# Minibinder variants against a Bdellovibrionales HPt domain-containing protein

The target is an HPt domain-containing protein from Bdellovibrionales, possibly a single domain of it.

Target sequence: METSLTETTVDPDIYELVPGFCESRKKDLQALNTHLSANDFNAIAKISHTIKGIARPYGFPTLETLIIQLEKAAKTSDRMTCTKLLTEIDTYFKSYCNS

Starting binder: SLEAAKALRDEIKNLIKKGSKIEEKLIDKLVKGDNNVDDLVVELDELKKSMDSVREARKGISDPGQGAIIDNQIDWLNAIYRAIKDMIDDILAL

In silico complex, binder last:
Amino acid sequence: METSLTETTVDPDIYELVPGFCESRKKDLQALNTHLSANDFNAIAKISHTIKGIARPYGFPTLETLIIQLEKAAKTSDRMTCTKLLTEIDTYFKSYCNS
Amino acid sequence: SLEAAKALRDEIKNLIKKGSKIEEKLIDKLVKGDNNVDDLVVELDELKKSMDSVREARKGISDPGQGAIIDNQIDWLNAIYRAIKDMIDDILAL
């Protein structure tokens, strides 16, 4: 299969775990949007920090870049930037984690 | 041997699954505002001990190709561990 679930190549053992990673991140995106609606920027920063630590190893370096920016925006309570970044993250994820 | 390398890769994959489960439980607690993470601290300590054992077993893998794969997998596992530990430490500081 030429189509990949990940942005970069990862070893086969890791690749088989990617669908589970994607499902967990879908739940995270839902939680992040809920916290944004509630102006709970502290929660956004904490969830972003967790995703930041694991995005690159699973083969998603662009997610790492975006989530670093999201954590930073959340730490300064920048609602507009958080909204923009969450939209970008959602679009990016639909490109790879299709389900 | 190649058999030993494959067994270690299987063990690391299992530990990554365990770490991912701890992360899932931790995020559920964060969403619910539940600051009681005592059980997760125990699970994380057990994961750490298993990671130490994996690092020792890695030393016995002489094949360069298998070693490179296993080193990458250990880096992954460590990243998961660090992410979980950082969040638990933040909760406990409250």

None of these binders has been made or assayed, so all structures and binding effects are computed predictions.

## 1. R9H and D86H

Q: What happens when the binder takes R9H in helix 1 and D86H in helix 3?

A: The variant ranks lower than the start, which remains the running best. Binder R9 forms a salt bridge with target D13, while binder D86 only grazes target H49. The variant cannot be placed reliably on the target, so its contacts are unknown. Histidine, shorter and mostly neutral, may replace arginine poorly, but either mutation could be responsible.

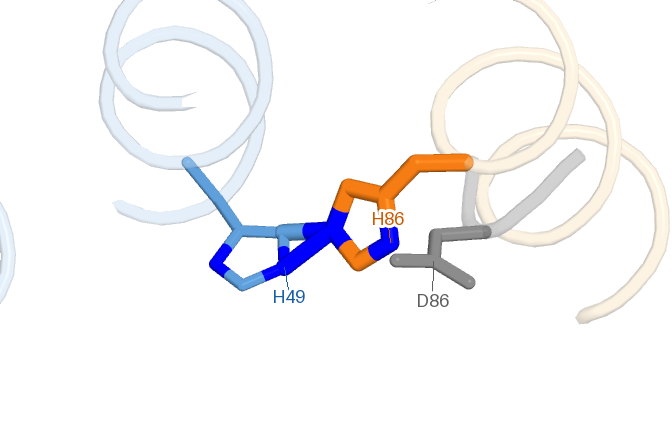
D86H beside target H49, with the old side chain in gray, the new one in orange and the target residue in blue. In every panel, a dashed line is a polar contact in that particular model; some don't hold up in repeat predictions, and the text doesn't count them.

## 2. Q73R

Q: How does Q73R, in binder helix 3, compare with the start?

A: It ranks about the same and is not kept. Glutamine hydrogen-bonds to target D11 and D13, and arginine makes salt bridges with both. Binder I16 also loses its packing against target L17, which may offset any benefit from the charge pairing.

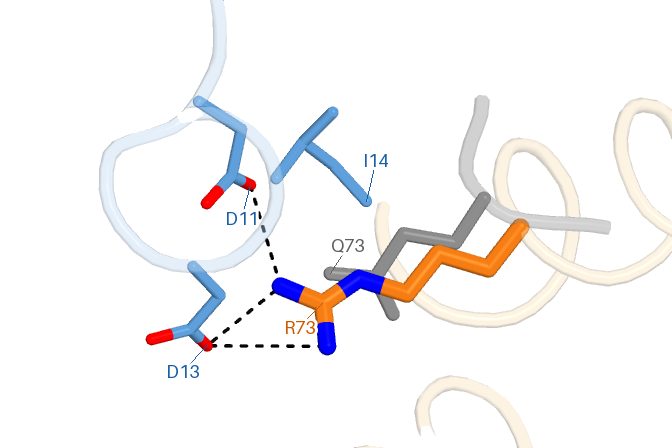
Q73R with target D11, D13 and I14.

## 3. I27Y, N72H and W76I

Q: What comes of combining I27Y in binder helix 1 with N72H and W76I in helix 3?

A: Predicted binding is essentially unchanged, so the start stays. Binder I27 lightly brushes target R25, D28 and T50, whereas tyrosine hydrogen-bonds to D28. Binder N72 has no lasting contact, and histidine just reaches target P57. At binder position 76, isoleucine keeps tryptophan's packing with target I14 and P57 and adds Y58. Gains and costs may cancel, or each mutation may matter little.

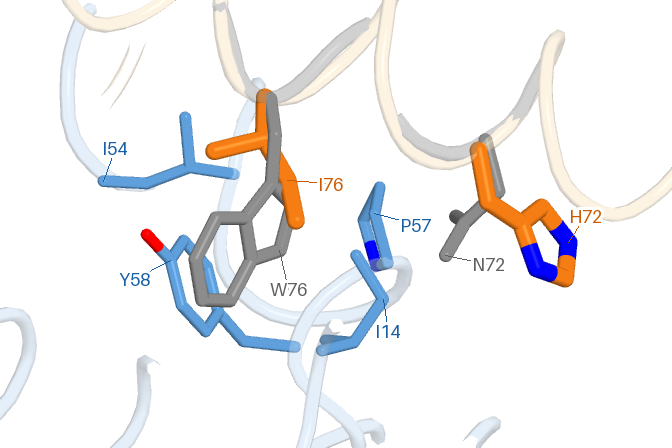
W76I and N72H with target I14, I54, P57 and Y58, the old binder overlaid on the new pose.

## 4. K17V

Q: What does K17V do in binder helix 1?

A: The calculation shows no clear preference, and lysine stays. Both side chains rest against target L17. Lysine probably uses its hydrocarbon stem for this contact, a job that valine can do without a charge.

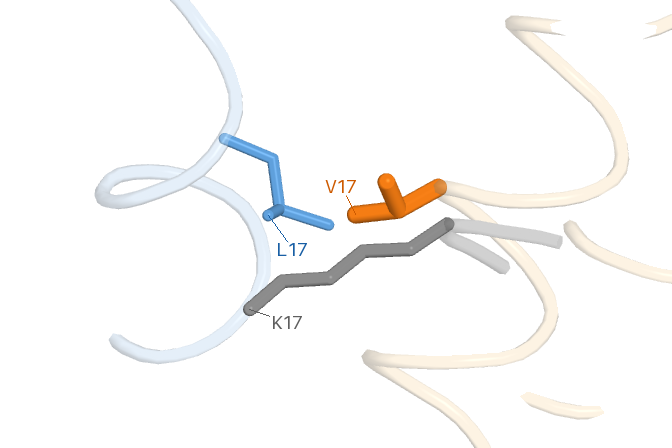
K17V next to target L17.

## 5. R9Q, K13H and D86S

Q: How does the binder fare with R9Q and K13H in helix 1, plus D86S in helix 3?

A: It is expected to be a weaker binder and is set aside. In the running best, binder R9 pairs with target D13, binder K13 pairs with target E16 while lying against E16 and L17, and binder D86 skims target H49. The variant has no dependable modelled pose. Removing two positive charges opposite acidic residues is a plausible cause, though no mutation is isolated.

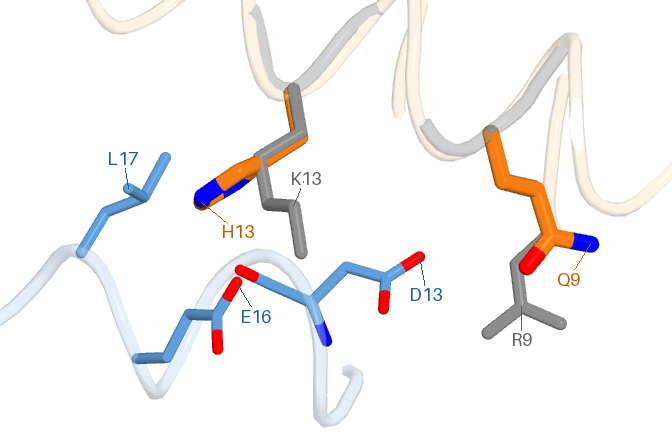
K13H and R9Q with target D13, E16 and L17, the variant overlaid on the earlier design's pose.

## 6. W76F

Q: What is the effect of W76F in binder helix 3?

A: It is predicted to boost binding, and the variant becomes the running best. Tryptophan lies against target I14 and P57; phenylalanine retains both and also meets target Y58. Isoleucine reaches the same residues in variant 3 without a net gain, albeit alongside other mutations. The advantage may therefore lie in how a compact, flat ring fits this nonpolar patch.

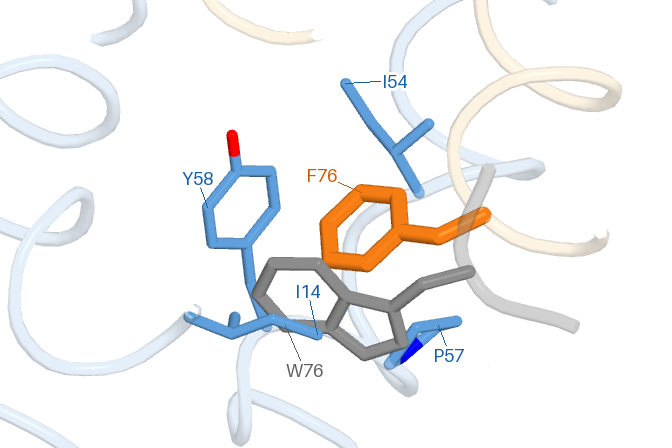
W76F among target I14, I54, P57 and Y58.

## 7. N72W

Q: With F76 in place, how does N72W in binder helix 3 perform?

A: It is disfavored by the calculation and dropped. Asparagine now has marginal contact with target I14, while tryptophan presses against target D11, I14 and P57. The added packing does not explain the result, although covering a charged aspartate with a bulky ring could carry a cost.

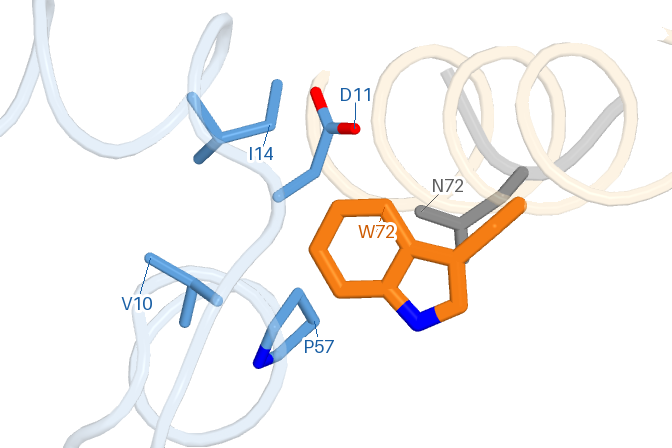
N72W with target V10, D11, I14 and P57.

## 8. I69W

Q: What follows from I69W, about a turn earlier in the same binder helix?

A: The mutation is expected to reduce affinity, so I69 stays. Isoleucine hardly reaches target D11. Tryptophan hydrogen-bonds to it and lies against both it and target D13, while binder M87 gains packing with target K46. Again, more contact accompanies a poorer prediction, perhaps because the ring shields acidic groups from water.

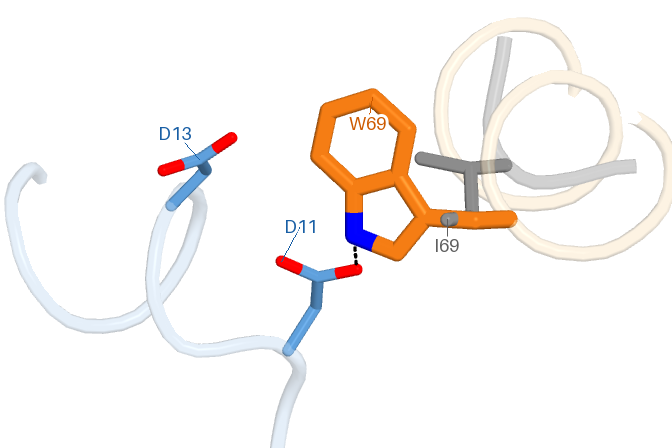
I69W beside target D11 and D13.

## 9. I80M

Q: Where does I80M, in binder helix 3, rank?

A: It ranks roughly level with the running best and is not adopted. Binder I80 only brushes target I54 in the running best, whereas methionine settles against it, and binder M87 picks up target K46. The cost of ordering a flexible side chain may balance the closer fit.

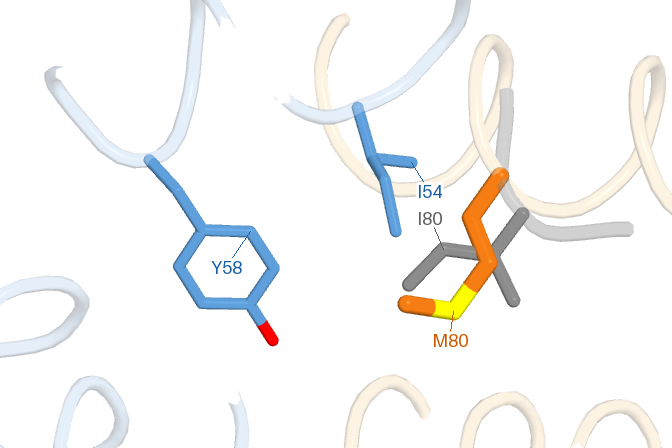
I80M with target I54 and Y58.

## 10. Q73K

Q: What does Q73K do in binder helix 3?

A: Expected affinity hardly moves, and glutamine stays. Lysine replaces the hydrogen bonds to target D11 and D13 with salt bridges and leans on D11. Meanwhile, binder R9 loses its bridge to target D13, and binder K13 loses target L17. As with arginine in variant 2, a positive charge here seems to trade one contact for another.

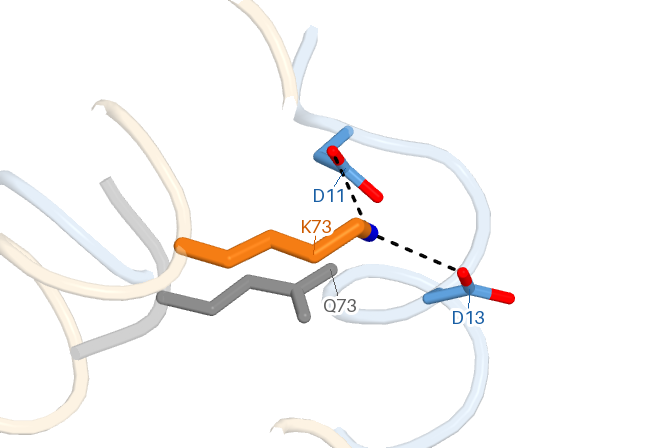
Q73K facing target D11 and D13.

## 11. I12A

Q: How does the design respond to I12A in binder helix 1?

A: The mutation is predicted to diminish binding and is discarded. Neither side chain makes a persistent target contact. Elsewhere, binder Q73 loses its hydrogen bond to target D11, and binder M87 shifts from target T50 to K46. The effect looks indirect: isoleucine may support the binder's own helix packing in a way that the small alanine cannot.

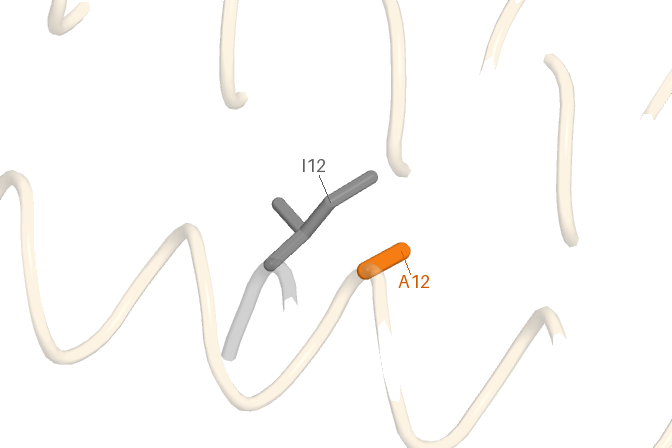
I12A, with no target residue near enough to be drawn.

## 12. Q73N

Q: What happens when Q73N shortens this side chain in binder helix 3?

A: The variant ranks about equal to the running best, which is retained. Asparagine keeps the hydrogen bond to target D13 but not the one to D11. Binder K13 loses its packing with target L17, while binder E23 no longer sits near the like-charged target D28. Lost contacts and eased repulsion may roughly cancel.

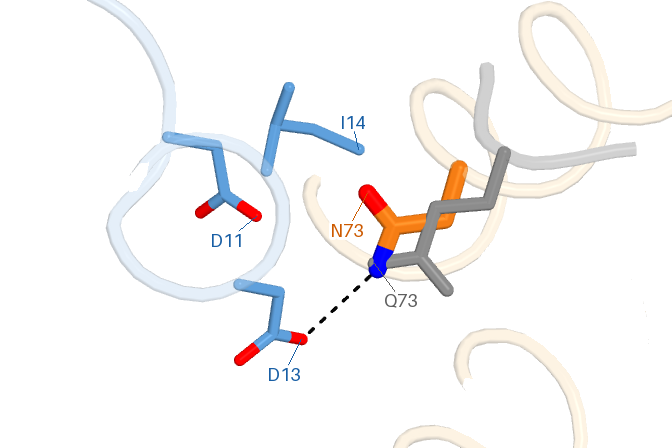
Q73N with target D11, D13 and I14.

## 13. E23V and E24D

Q: What is the result of E23V and E24D, neighbors in binder helix 1?

A: The variant is expected to be a far stronger binder and becomes the running best. Binder E23 forms a salt bridge with target R25 and lies against target T50, but also sits close to the negative target D28. Valine instead nestles against target I54. Binder E24 pairs with target K27, whereas the shorter aspartate hydrogen-bonds to target S24 and takes over the bridge to R25.

Further along, binder L30 gains packing with target I47, binder V31 gains a backbone hydrogen bond to target H35, and binder M87 moves from target T50 to K46. The pair plausibly removes a repulsion and adds nonpolar contact while still giving target R25 a partner. Neither mutation can be credited alone.

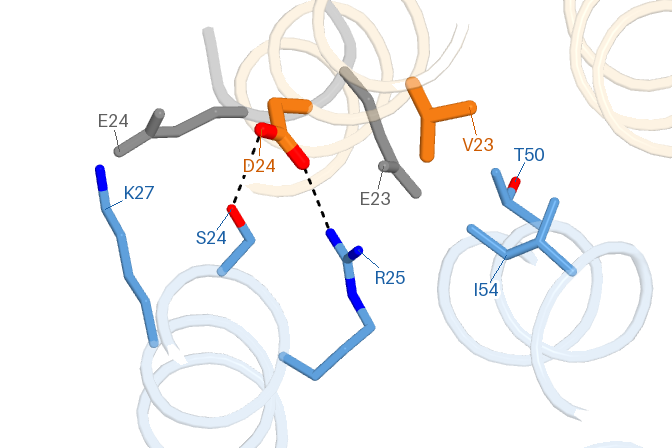
E23V and E24D with target S24, R25, K27, T50 and I54.

## 14. I69F and F76W

Q: How do I69F and F76W, both in binder helix 3, affect the new running best?

A: The variant ranks far lower, and neither mutation is kept. At binder position 69, phenylalanine only grazes target D11, as isoleucine does. Tryptophan at binder position 76 keeps target I14 and P57 but gives up Y58. This agrees with the preference for phenylalanine in variant 6, although I69F may contribute to the large drop.

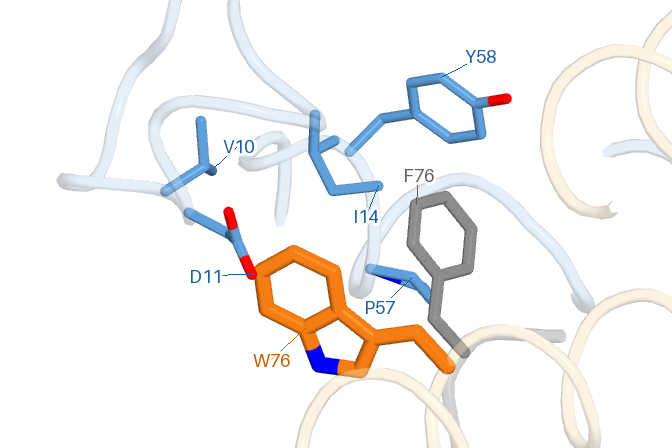
F76W with target V10, D11, I14, P57 and Y58.

## 15. R9L and D24L

Q: What if R9L and D24L place two leucines in binder helix 1?

A: Together they are predicted to diminish binding sharply, and the running best stands. Binder R9 pairs with target D13, and binder D24 engages target S24 and R25. No trustworthy pose emerges for the variant. Leucine's side chain can form neither salt bridges nor hydrogen bonds, which probably matters, though each mutation's share is unknown.

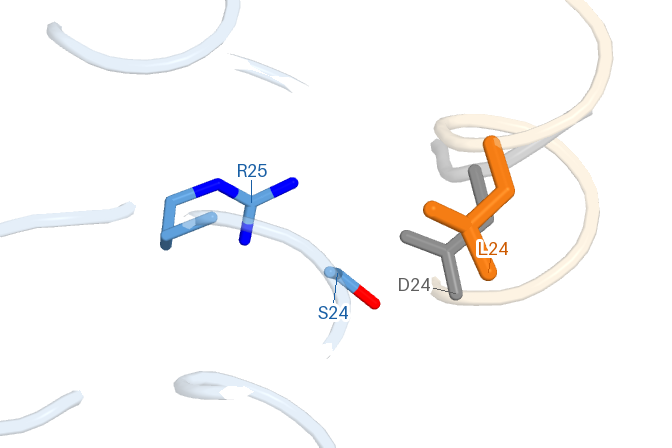
D24L beside target S24 and R25.

## 16. Q73N, D90I and L94Q

Q: What comes of Q73N and D90I in binder helix 3, together with L94Q in its terminal loop?

A: The combination is expected to enhance affinity and becomes the running best. Binder Q73 hydrogen-bonds to target D11 and D13 and leans on D11; asparagine here rests against target I14 instead. Binder D90 has no stable contact, and isoleucine lightly touches target K46 and H49. Binder L94 skims target K46, whereas glutamine's polar amide hydrogen-bonds to it.

Q73N alone makes little difference in variant 12, which hints at a role for the other two mutations. That comparison uses a different background, however, so the credit remains shared.

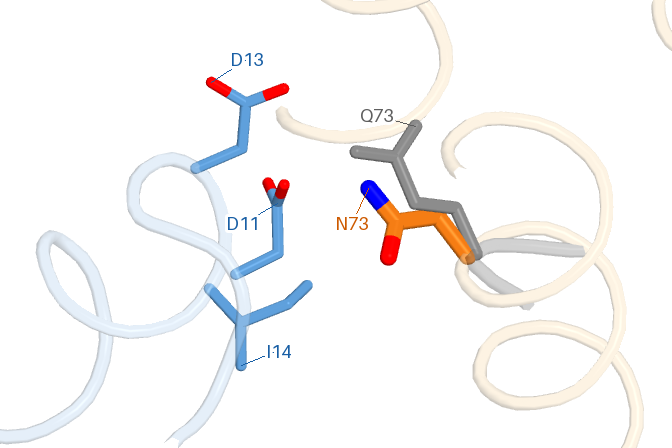
Q73N near target D11, D13 and I14.

## 17. R9Q and K13N

Q: How do R9Q and K13N, in binder helix 1, fare together?

A: The pair is disfavored by the calculation and is not carried forward. Binder R9 bridges to target D13, but glutamine finds no steady partner. Binder K13 lies along target D13, E16 and L17 and pairs with E16, while asparagine touches only D13. Binder N73 also loses target I14. Shorter, neutral amides appear to lack the reach and charge that suit this acidic stretch.

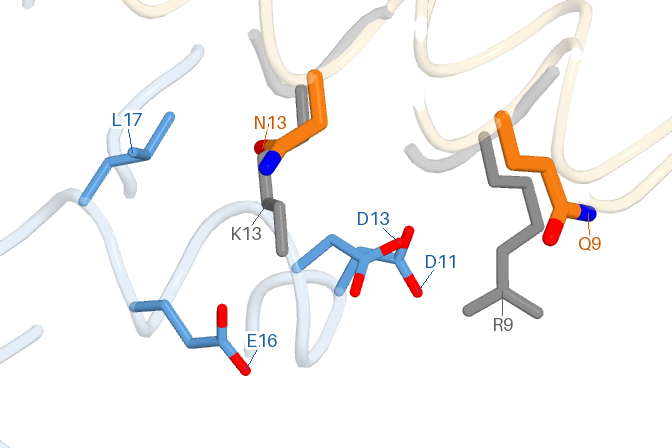
K13N and R9Q with target D11, D13, E16 and L17.

## 18. R9A, K17R and M87K

Q: What is the effect of R9A and K17R in binder helix 1, with M87K in helix 3?

A: The variant is expected to be a much weaker binder, leaving the running best in place. Alanine loses the salt bridge to target D13 and scarcely reaches it. Binder R17 still rests on target L17, and binder K87, like methionine, lies against target K46 and H49.

Elsewhere, binder D10 comes close to the like-charged target D13. Binder K13 gains a bridge to that aspartate but loses packing with target E16 and L17. Binder I16 gains target I14, and binder I27 loses target I47. The missing arginine and possible repulsion at target D13 and K46 could all contribute.

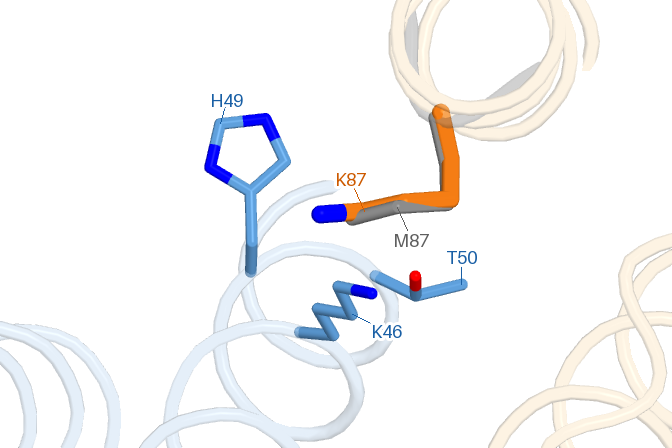
M87K with target K46, H49 and T50.

## The final design

The overall best is variant 16, which carries E23V, E24D, Q73N, W76F, D90I and L94Q. It ranks far higher than the start, and its interface is predicted with confidence.

Final binder: SLEAAKALRDEIKNLIKKGSKIVDKLIDKLVKGDNNVDDLVVELDELKKSMDSVREARKGISDPGQGAIIDNNIDFLNAIYRAIKDMIDIILAQ

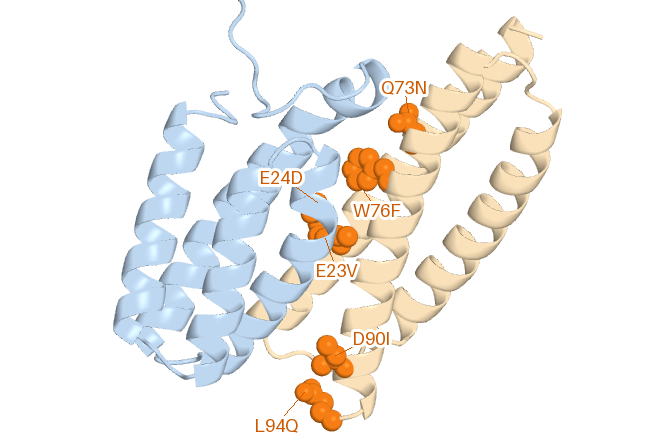
The whole final complex, with the target in pale blue, the binder in pale orange and side chains that differ from the start as orange spheres.

## What this target wants from a binder

The predictions favor nonpolar packing flanked by matched charges. The clearest single preference is phenylalanine at binder position 76, against target I14, P57 and Y58. Aliphatic side chains extend the modelled interface: binder V23 and I80 meet target I54, binder I27 and L30 meet target I47, and binder I16 meets target L17.

In binder helix 1, the favored designs keep long, positive R9 and K13 opposite target D13 and E16. Every variant that replaces R9 ranks lower, though none changes it alone. Binder V23 and D24 are strongly favored as a pair, with the short acid engaging target S24 and R25, and binder S20 supplies a hydrogen bond to target Y58. Near target K46 and H49, the best design presents uncharged M87, I90 and Q94. Binder positions 17, 73 and 80 tolerate the single substitutions tried.

The predictions argue against tryptophan at binder positions 69, 72 and 76, and against shrinking binder I12 to alanine. More tentatively, they discourage removing the salt bridges of helix 1 or placing like charges near target D13, D28 and K46. Extra contacts alone do not ensure stronger predicted binding.